Client: The target is Golgi SNAP receptor complex member 1 from Pentapetalae, possibly just one domain of it: MEVSSSWDALRKQARKLEAQLDEQMNSYRKVVSTKVSTKSDTTETDLESGIDQLLKQLQQLNSQMQAWVSSGGSEMVSHTLTRHQEILQDLTQVLWVLNQ

My starting nanobody is: QVQLQESGGGLVQAGGSLRLSCAASGNTISIYAVGWYRQAPGKERELVASITSGGRTNYADSVKGRFTISRDNAKNTVYLQMNSLKPEDTAVYYCAAVKSAIGLFFGDYEDDYDYWGQGTQVTVSS

Backbone model:
Amino acid sequence: MEVSSSWDALRKQARKLEAQLDEQMNSYRKVVSTKVSTKSDTTETDLESGIDQLLKQLQQLNSQMQAWVSSGGSEMVSHTLTRHQEILQDLTQVLWVLNQ
Amino acid sequence: QVQLQESGGGLVQAGGSLRLSCAASGNTISIYAVGWYRQAPGKERELVASITSGGRTNYADSVKGRFTISRDNAKNTVYLQMNSLKPEDTAVYYCAAVKSAIGLFFGDYEDDYDYWGQGTQVTVSS
Repeated sequence: MEVSSSWDALRKQARKLEAQLDEQMNSYRKVVSTKVSTKSDTTETDLESGIDQLLKQLQQLNSQMQAWVSSGGSEMVSHTLTRHQEILQDLTQVLWVLNQ
Repeated sequence: QVQLQESGGGLVQAGGSLRLSCAASGNTISIYAVGWYRQAPGKERELVASITSGGRTNYADSVKGRFTISRDNAKNTVYLQMNSLKPEDTAVYYCAAVKSAIGLFFGDYEDDYDYWGQGTQVTVSS
């Protein structure tokens, strides 16, 4: 059984979600930037919905990583957690900008 | 898919300089975060420097102030300028990349990178 409380496992899962978000956010950006008409585009809506789902999953993973660090994590893993929290913030901000 | 090829390694006297190049083909380097790693004999591979697609850089403490990573997207190349070289810098240097089109990521860990070059030897003599 893989250990979900293992720091390395949580970090790898977060990185995988971050890569998926990068891909989908880039696709969303292209759709939004080349779109001339209004909403109701199923492609745009599907991409936005998928991004929202992945962001929620990433937030849950960041919360699990925070719990791991709070239970006795080292200075190194605390630094790594901070970086993942910054990426989550930045991705959320990018989505906000693209929705405007 | 991107393919990476390092060049610019060689033998140099301590205190000297070298510039490594990581040339990309098969895709534009502009949508990738890139890291330089090095591995000395009998040691684990370690991050030397990284640069995001947006241009943010990170350096290992052992090379800060001496090494500079840069990107030239027009030439599809990432560079590592290595100044004030020490014998401890002797290693095989690898460039590695991961797609990061939004430009927000850079990898602190080896397994963050999906694509790797073959490596170039740097030997610093005393």

How does it sit?

Consultant: Every structure and binding outcome I describe is a computed prediction, not a measurement. Numbering runs sequentially along each chain, without an antibody scheme. The binder lays its CDR3 loop against the target's helices. Its Ala101 and Ile102 make backbone hydrogen bonds to target Asp22, while Leu104 and Phe105 cover a patch including target Ile87 and Leu91. Binder Asp108, Asp111 and Asp112 form salt bridges with the target's basic residues. The best design so far is our template, and every replacement is made in that binder.

Client: The first candidate takes Lys99 to Arg and Ser100 to Tyr. Both original residues only graze target Asp22. How would binding shift?

Consultant: It would probably weaken sharply. No reliable bound arrangement emerges. The larger side chains may crowd the start of the loop, but I can't separate their effects.

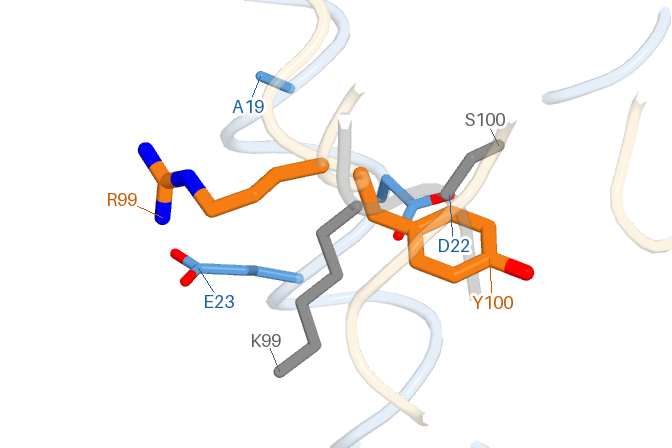
Lys99 to Arg and Ser100 to Tyr, overlaid on the template pose near target Ala19, Asp22 and Glu23, with old side chains gray, new ones orange and target residues blue. Each close-up shows one of several predicted models, with close polar atoms joined by dashes; the text counts only contacts that most of the models share.

Client: Binder Leu104 rests against target Asp90 and Leu91. With Leu104 to Ile, is binding tightened or loosened?

Consultant: Seemingly neither, in the prediction. Ile reaches the same partners, plausibly because it is similarly sized and just as hydrophobic, although binder Phe105 loses contact with target Asp22. The template stays.

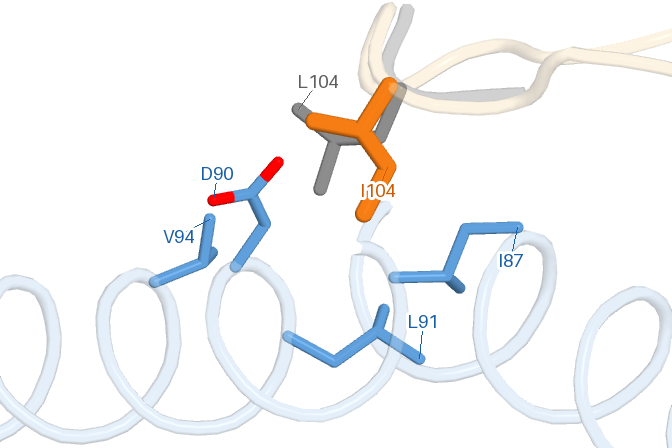
Leu104 to Ile, beside target Ile87, Asp90, Leu91 and Val94.

Client: Is binding preserved with Ser100 to Lys alone, at that position brushing target Asp22?

Consultant: No, it's predicted to fall steeply, and the binder finds no convincing placement. Lysine might seem a natural partner for aspartate, but there may be too little room for a long side chain.

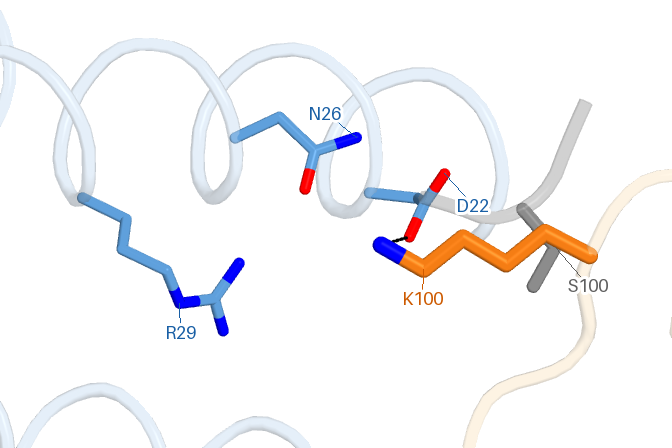
Ser100 to Lys, near target Asp22, Asn26 and Arg29.

Client: Binder Gly103 also makes only glancing contact with target Asp22. Does binding rise after Gly103 to Tyr?

Consultant: No, predicted binding falls a long way, leaving no dependable pose. Glycine permits tight turns and close approaches that a ring could prevent.

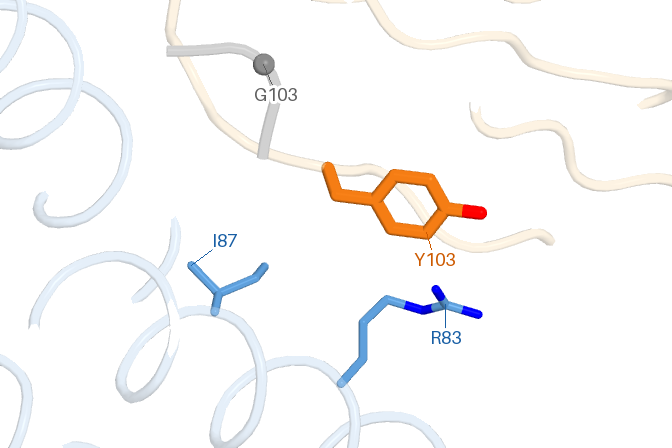
Gly103 to Tyr, overlaid on the template pose near target Arg83 and Ile87.

Client: Consider Lys99 to Gln with Asp108 to Lys. Lys99 skims target Asp22, and Asp108 forms a salt bridge with target Arg83. Might this candidate bind more poorly?

Consultant: Yes, much poorer binding is expected, and its placement is uncertain. Putting a positive charge beside Arg83 is a plausible cause, though Gln99 could contribute.

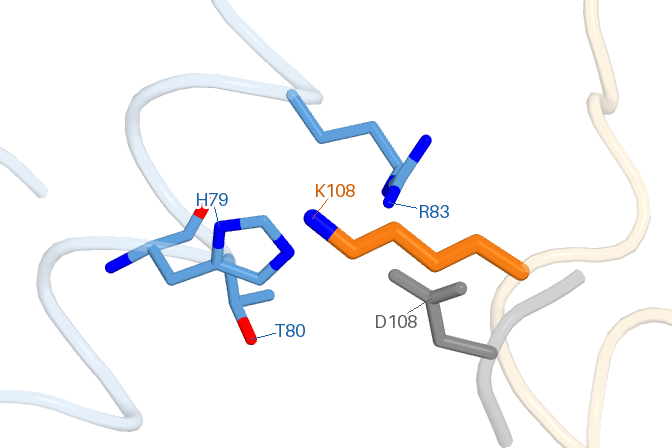
Asp108 to Lys, overlaid on the template pose near target His79, Thr80 and Arg83.

Client: Would Gly103 to Val, again at the edge of target Asp22, bind less well than the template?

Consultant: Yes, far less well by prediction, with no settled pose. Since both valine and tyrosine fare badly, I suspect the loop needs glycine's flexibility or tiny size.

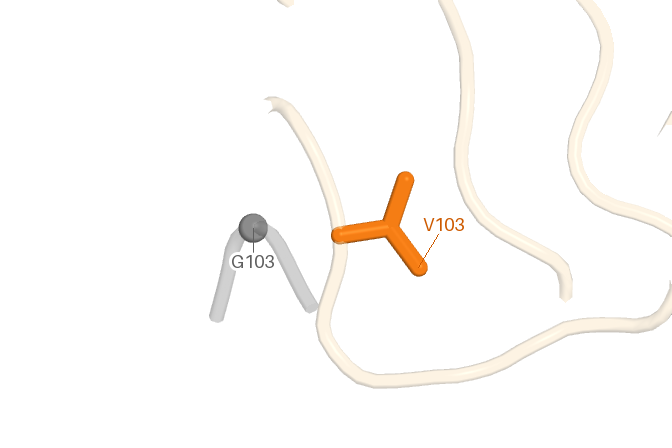
Gly103 to Val, with no target residue close enough to be drawn.

Client: Binder Phe105 lies against target Glu18, Asp22 and Ile87, and Asp108 pairs with target Arg83. How would binding shift with Phe105 to Trp and Asp108 to Ser?

Consultant: It would likely weaken greatly. No trustworthy complex appears. Tryptophan may be too bulky, and serine cannot make the salt bridge, so either could be responsible.

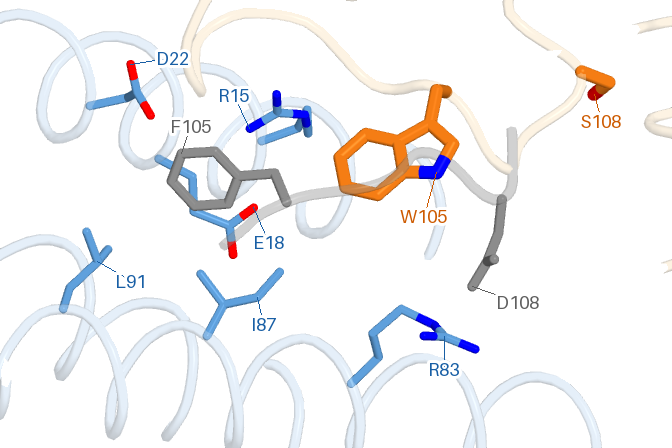
Phe105 to Trp and Asp108 to Ser, overlaid on the template pose near target Glu18, Asp22, Arg83 and Ile87.

Client: Now take Ser100 to His and Asp111 to Trp. Ser100 grazes target Asp22, while Asp111 forms salt bridges with target Arg11 and Lys12. Tightened or loosened?

Consultant: Greatly loosened, by the look of the prediction, with no clear docking position. The candidate enlarges position 100 and removes an acid facing a basic patch. Both could hurt.

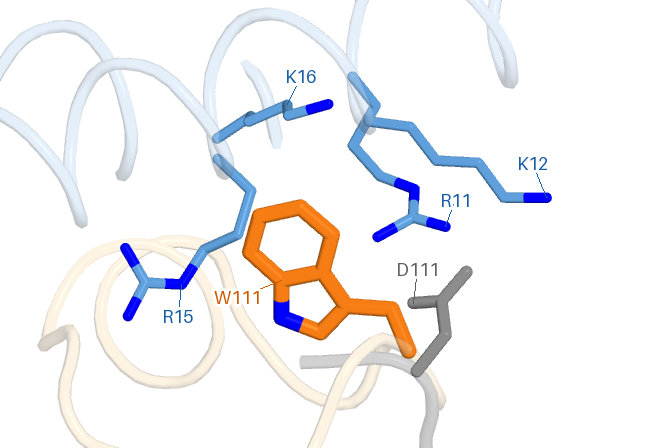
Asp111 to Trp, overlaid on the template pose near target Arg11, Lys12, Arg15 and Lys16.

Client: Binder Asp112 bridges to target Arg11 and leans on Arg15. Is binding preserved with Asp112 to Ala?

Consultant: No, a large reduction is predicted, and the pose becomes unreliable. This replacement stands alone and adds no bulk, which suggests that the carboxylate helps anchor the loop.

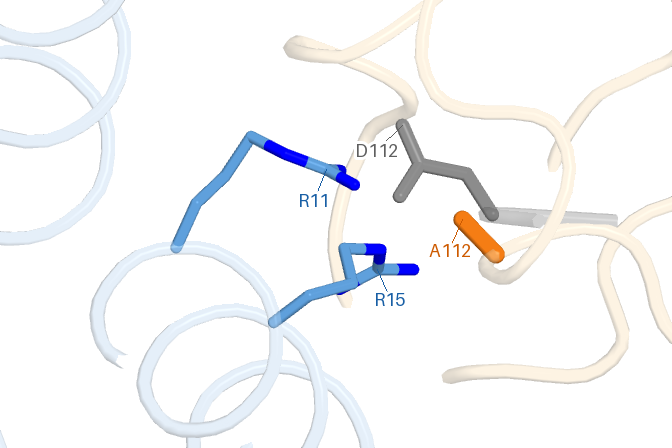
Asp112 to Ala, overlaid on the template pose near target Arg11 and Arg15.

Client: What about Ile102 to Leu with Phe105 to Ile? Ile102 touches target Asp22, Met25 and Asn26, and Phe105 touches Glu18, Asp22 and Ile87. Does binding rise?

Consultant: Yes, it's predicted to rise, and this becomes the template. Leu102 keeps the same partners and the backbone bond to Asp22. Ile105 keeps Glu18 and Asp22 but gives up Ile87. These aliphatic shapes may fit the helices more comfortably, though the contacts don't explain the gain or show which replacement matters.

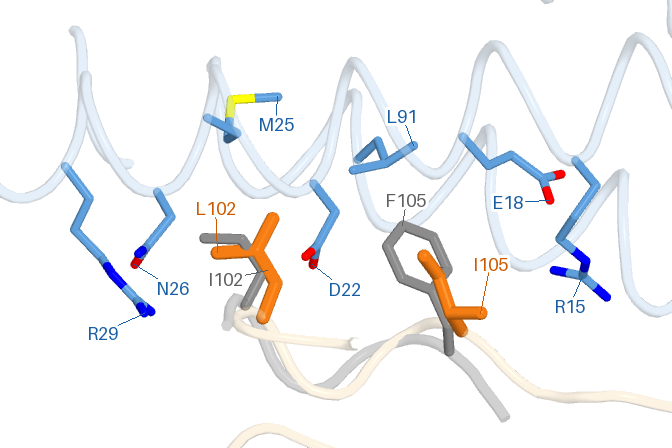
Ile102 to Leu and Phe105 to Ile, beside target Glu18, Asp22, Met25 and Asn26.

Client: Binder Arg56, in CDR2, has no consistent target contact, and Ser100 just brushes target Asp22. Might Arg56 to Phe with Ser100 to Lys bind more poorly?

Consultant: Yes, far poorer binding is expected, without a credible pose. Lys100 was already damaging alone, so this says little about Phe56.

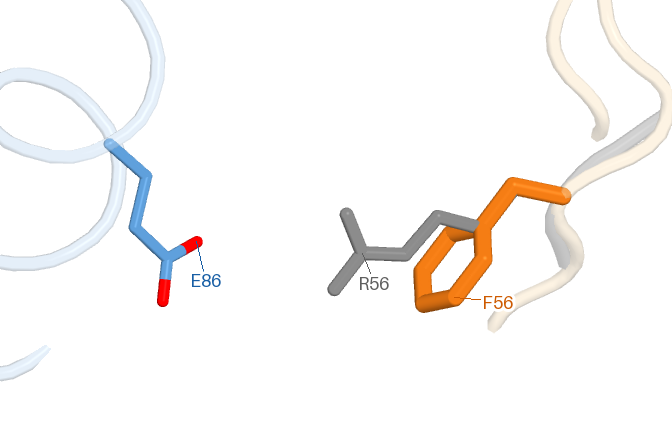
Arg56 to Phe, overlaid on the template pose near target Glu86.

Client: Binder Ala101 bonds to target Asp22 and touches Asn26. Phe106 now rests on target Arg83 and Ile87, with a backbone bond to Arg15. Would Ala101 to Tyr with Phe106 to Glu bind less well than the template?

Consultant: No, it's predicted to bind better, so both replacements carry forward. Tyr101 keeps the backbone bond and spreads over Asp22, Glu23 and Asn26, while binder Leu102 lets go of Asn26. Glu106 gives up Arg15 and Ile87 but forms a salt bridge with Arg83. Broader coverage and matched charge could each help.

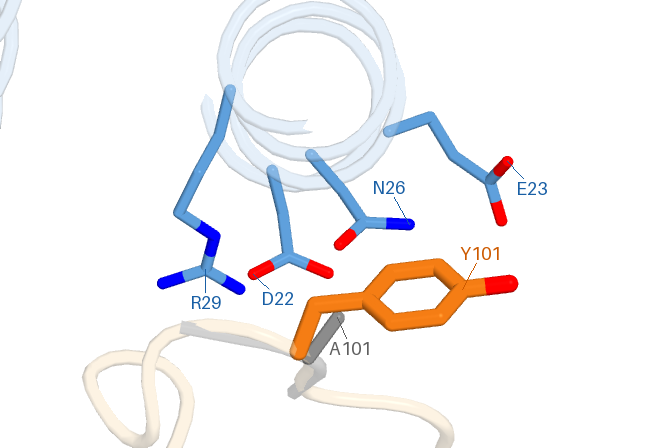
Ala101 to Tyr, beside target Asp22, Glu23, Asn26 and Arg29.

Client: In this template, Leu104 contacts target Ile87, Asp90 and Leu91, with a backbone bond to Arg83. Binder Asp108 only skims target Arg15 and Arg83. How would binding shift with Leu104 to Phe and Asp108 to Leu?

Consultant: It would probably weaken a great deal. Phe104 keeps those contacts and even reaches target Val94, but Leu108 has no steady partner. Binder Ile105 also loses target Glu18, and Tyr109 loses Arg11. The ring may displace the loop, or the missing acid may matter.

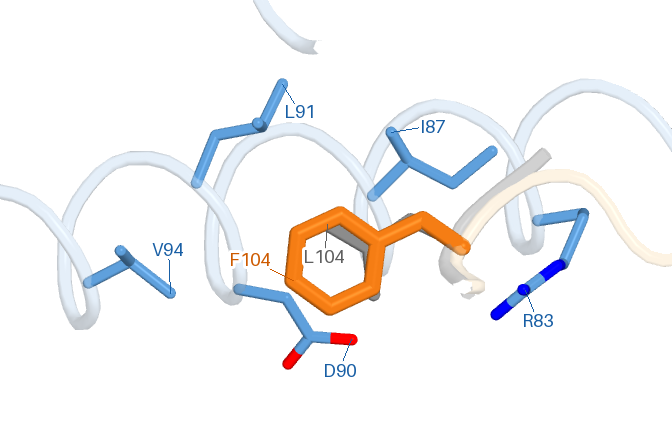
Leu104 to Phe, beside target Arg83, Ile87, Asp90, Leu91 and Val94.

Client: With Leu104 to Ile on the present template, starting from those same contacts, is binding tightened or loosened?

Consultant: Tightened, by the look of the prediction, making this the template. Ile104 retains all of leucine's partners. A close approach between binder Arg56 and target Arg83, both positive, disappears, but so do binder Ile105's contact with target Arg15 and Tyr109's with Arg11. The contacts give no clear explanation. The same replacement was neutral earlier, so its value seems to depend on its neighbors.

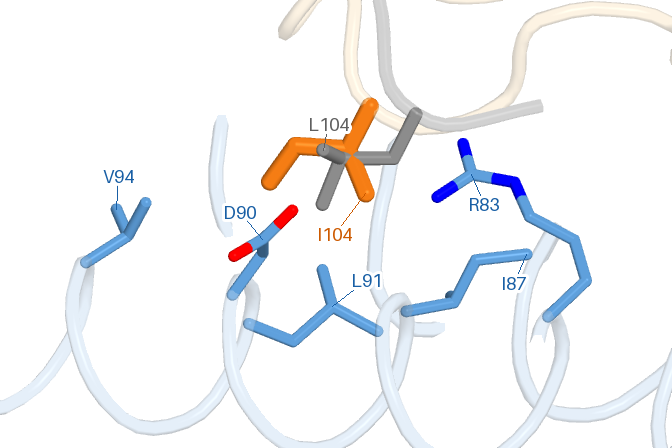
Leu104 to Ile, beside target Arg83, Ile87, Asp90, Leu91 and Val94.

Client: Binder Leu102 sits on target Asp22 and Met25. Tyr109 hydrogen-bonds to target His79 and lies against Thr80 and Arg83. Is binding preserved with Leu102 to Ile and Tyr109 to Asp?

Consultant: No, the predicted reduction is large. Ile102 adds target Asn26 and Arg29, while Asp109 trades tyrosine's partners for a salt bridge with Arg11. Other polar contacts form, but binder Ile104 loses its Arg83 bond, and Ile105 leaves Glu18 and Asp22. The loop seems to shift, and I can't assign that to either replacement.

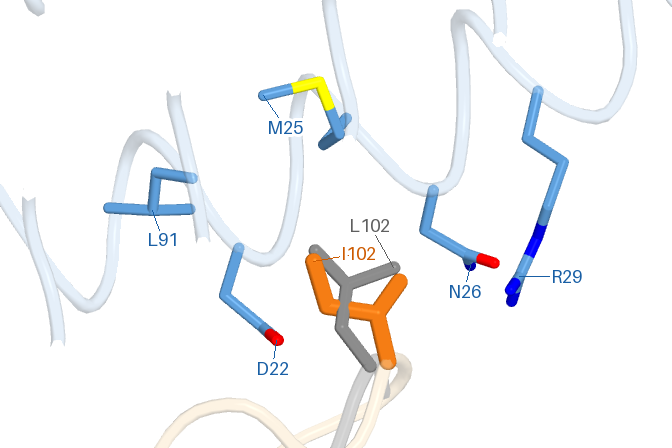
Leu102 to Ile, beside target Asp22, Met25, Asn26 and Arg29.

Client: Binder Tyr101 covers target Asp22, Glu23 and Asn26, with its backbone bonded to Asp22. Does binding rise after Tyr101 to Pro?

Consultant: No, it's predicted to fall. Proline still touches Glu23 and Asn26, but lacks an amide hydrogen, and its bond to Asp22 is gone. Binder Ser100 and Ile104 bond to Asp22 instead, while Ile104 loses Arg83 and Asp90. That rearrangement apparently fails to compensate.

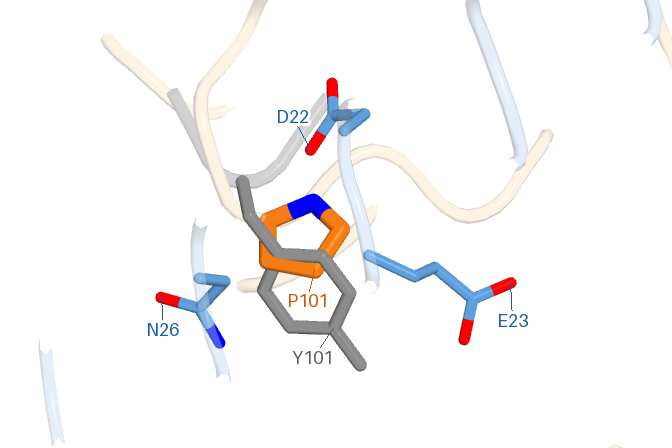
Tyr101 to Pro, beside target Asp22, Glu23 and Asn26.

Client: Binder Ile104 nestles against target Ile87, Asp90 and Leu91 and bonds to Arg83. Might Ile104 to Tyr bind more poorly?

Consultant: Yes, much poorer binding is expected. Tyrosine touches the same patch but loses the backbone bond to Arg83, and new contacts elsewhere don't make up for it. Together with the Phe104 candidate, this suggests a ring is too large here.

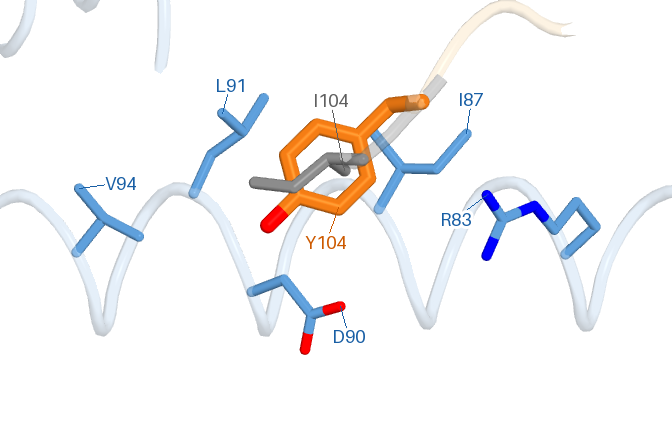
Ile104 to Tyr, beside target Arg83, Ile87, Asp90, Leu91 and Val94.

Client: Would Tyr101 to Asp, replacing the ring over target Asp22, Glu23 and Asn26, bind less well than the template?

Consultant: Yes, less well, according to the prediction. The backbone bond and Asn26 contact survive, but Glu23 is lost and the new acid sits close to Asp22, where it probably meets repulsion. Binder Ile104 also loses its Arg83 bond. As with proline, giving up the ring seems to unsettle the loop.

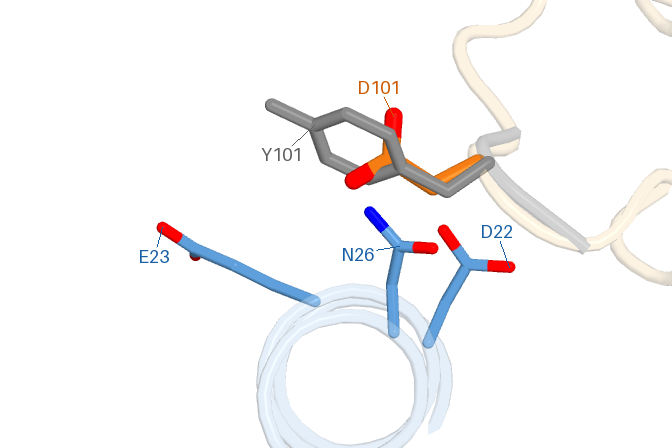
Tyr101 to Asp, beside target Asp22, Glu23 and Asn26.

Client: Which design is best overall?

Consultant: The one combining Ala101 to Tyr, Ile102 to Leu, Leu104 to Ile, Phe105 to Ile and Phe106 to Glu. It has a confidently modelled interface and is predicted to bind far better than the start: QVQLQESGGGLVQAGGSLRLSCAASGNTISIYAVGWYRQAPGKERELVASITSGGRTNYADSVKGRFTISRDNAKNTVYLQMNSLKPEDTAVYYCAAVKSYLGIIEGDYEDDYDYWGQGTQVTVSS

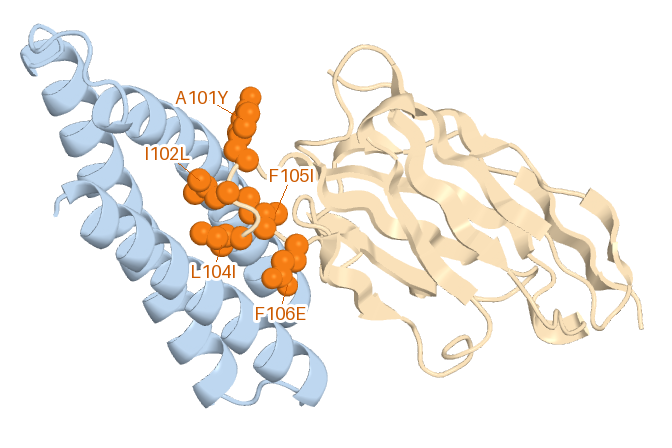
The final complex, with the target pale blue, the binder pale orange and side chains that differ from the start as orange spheres.

Client: So what does this target want from a binder?

Consultant: The predictions favor a CDR3 whose backbone bonds to target Asp22 from positions 101 and 102, and to Arg83 from 104. They favor tyrosine at 101, over target Glu23 and Asn26, and aliphatic side chains at 102, 104 and 105, against Met25, the Ile87 and Leu91 patch, and Glu18 respectively. The best design sets Glu106 and Asp108 against target Arg83, Tyr109 against His79 and Thr80, and Asp111 and Asp112 against Arg11 and Arg15. Support is most direct for Tyr101, Ile104 and Asp112, which were varied alone.

The predictions also favor keeping Ser100 small and Gly103 as glycine. They argue against rings at 104, proline or aspartate at 101, and removing the acids that face the target's arginines.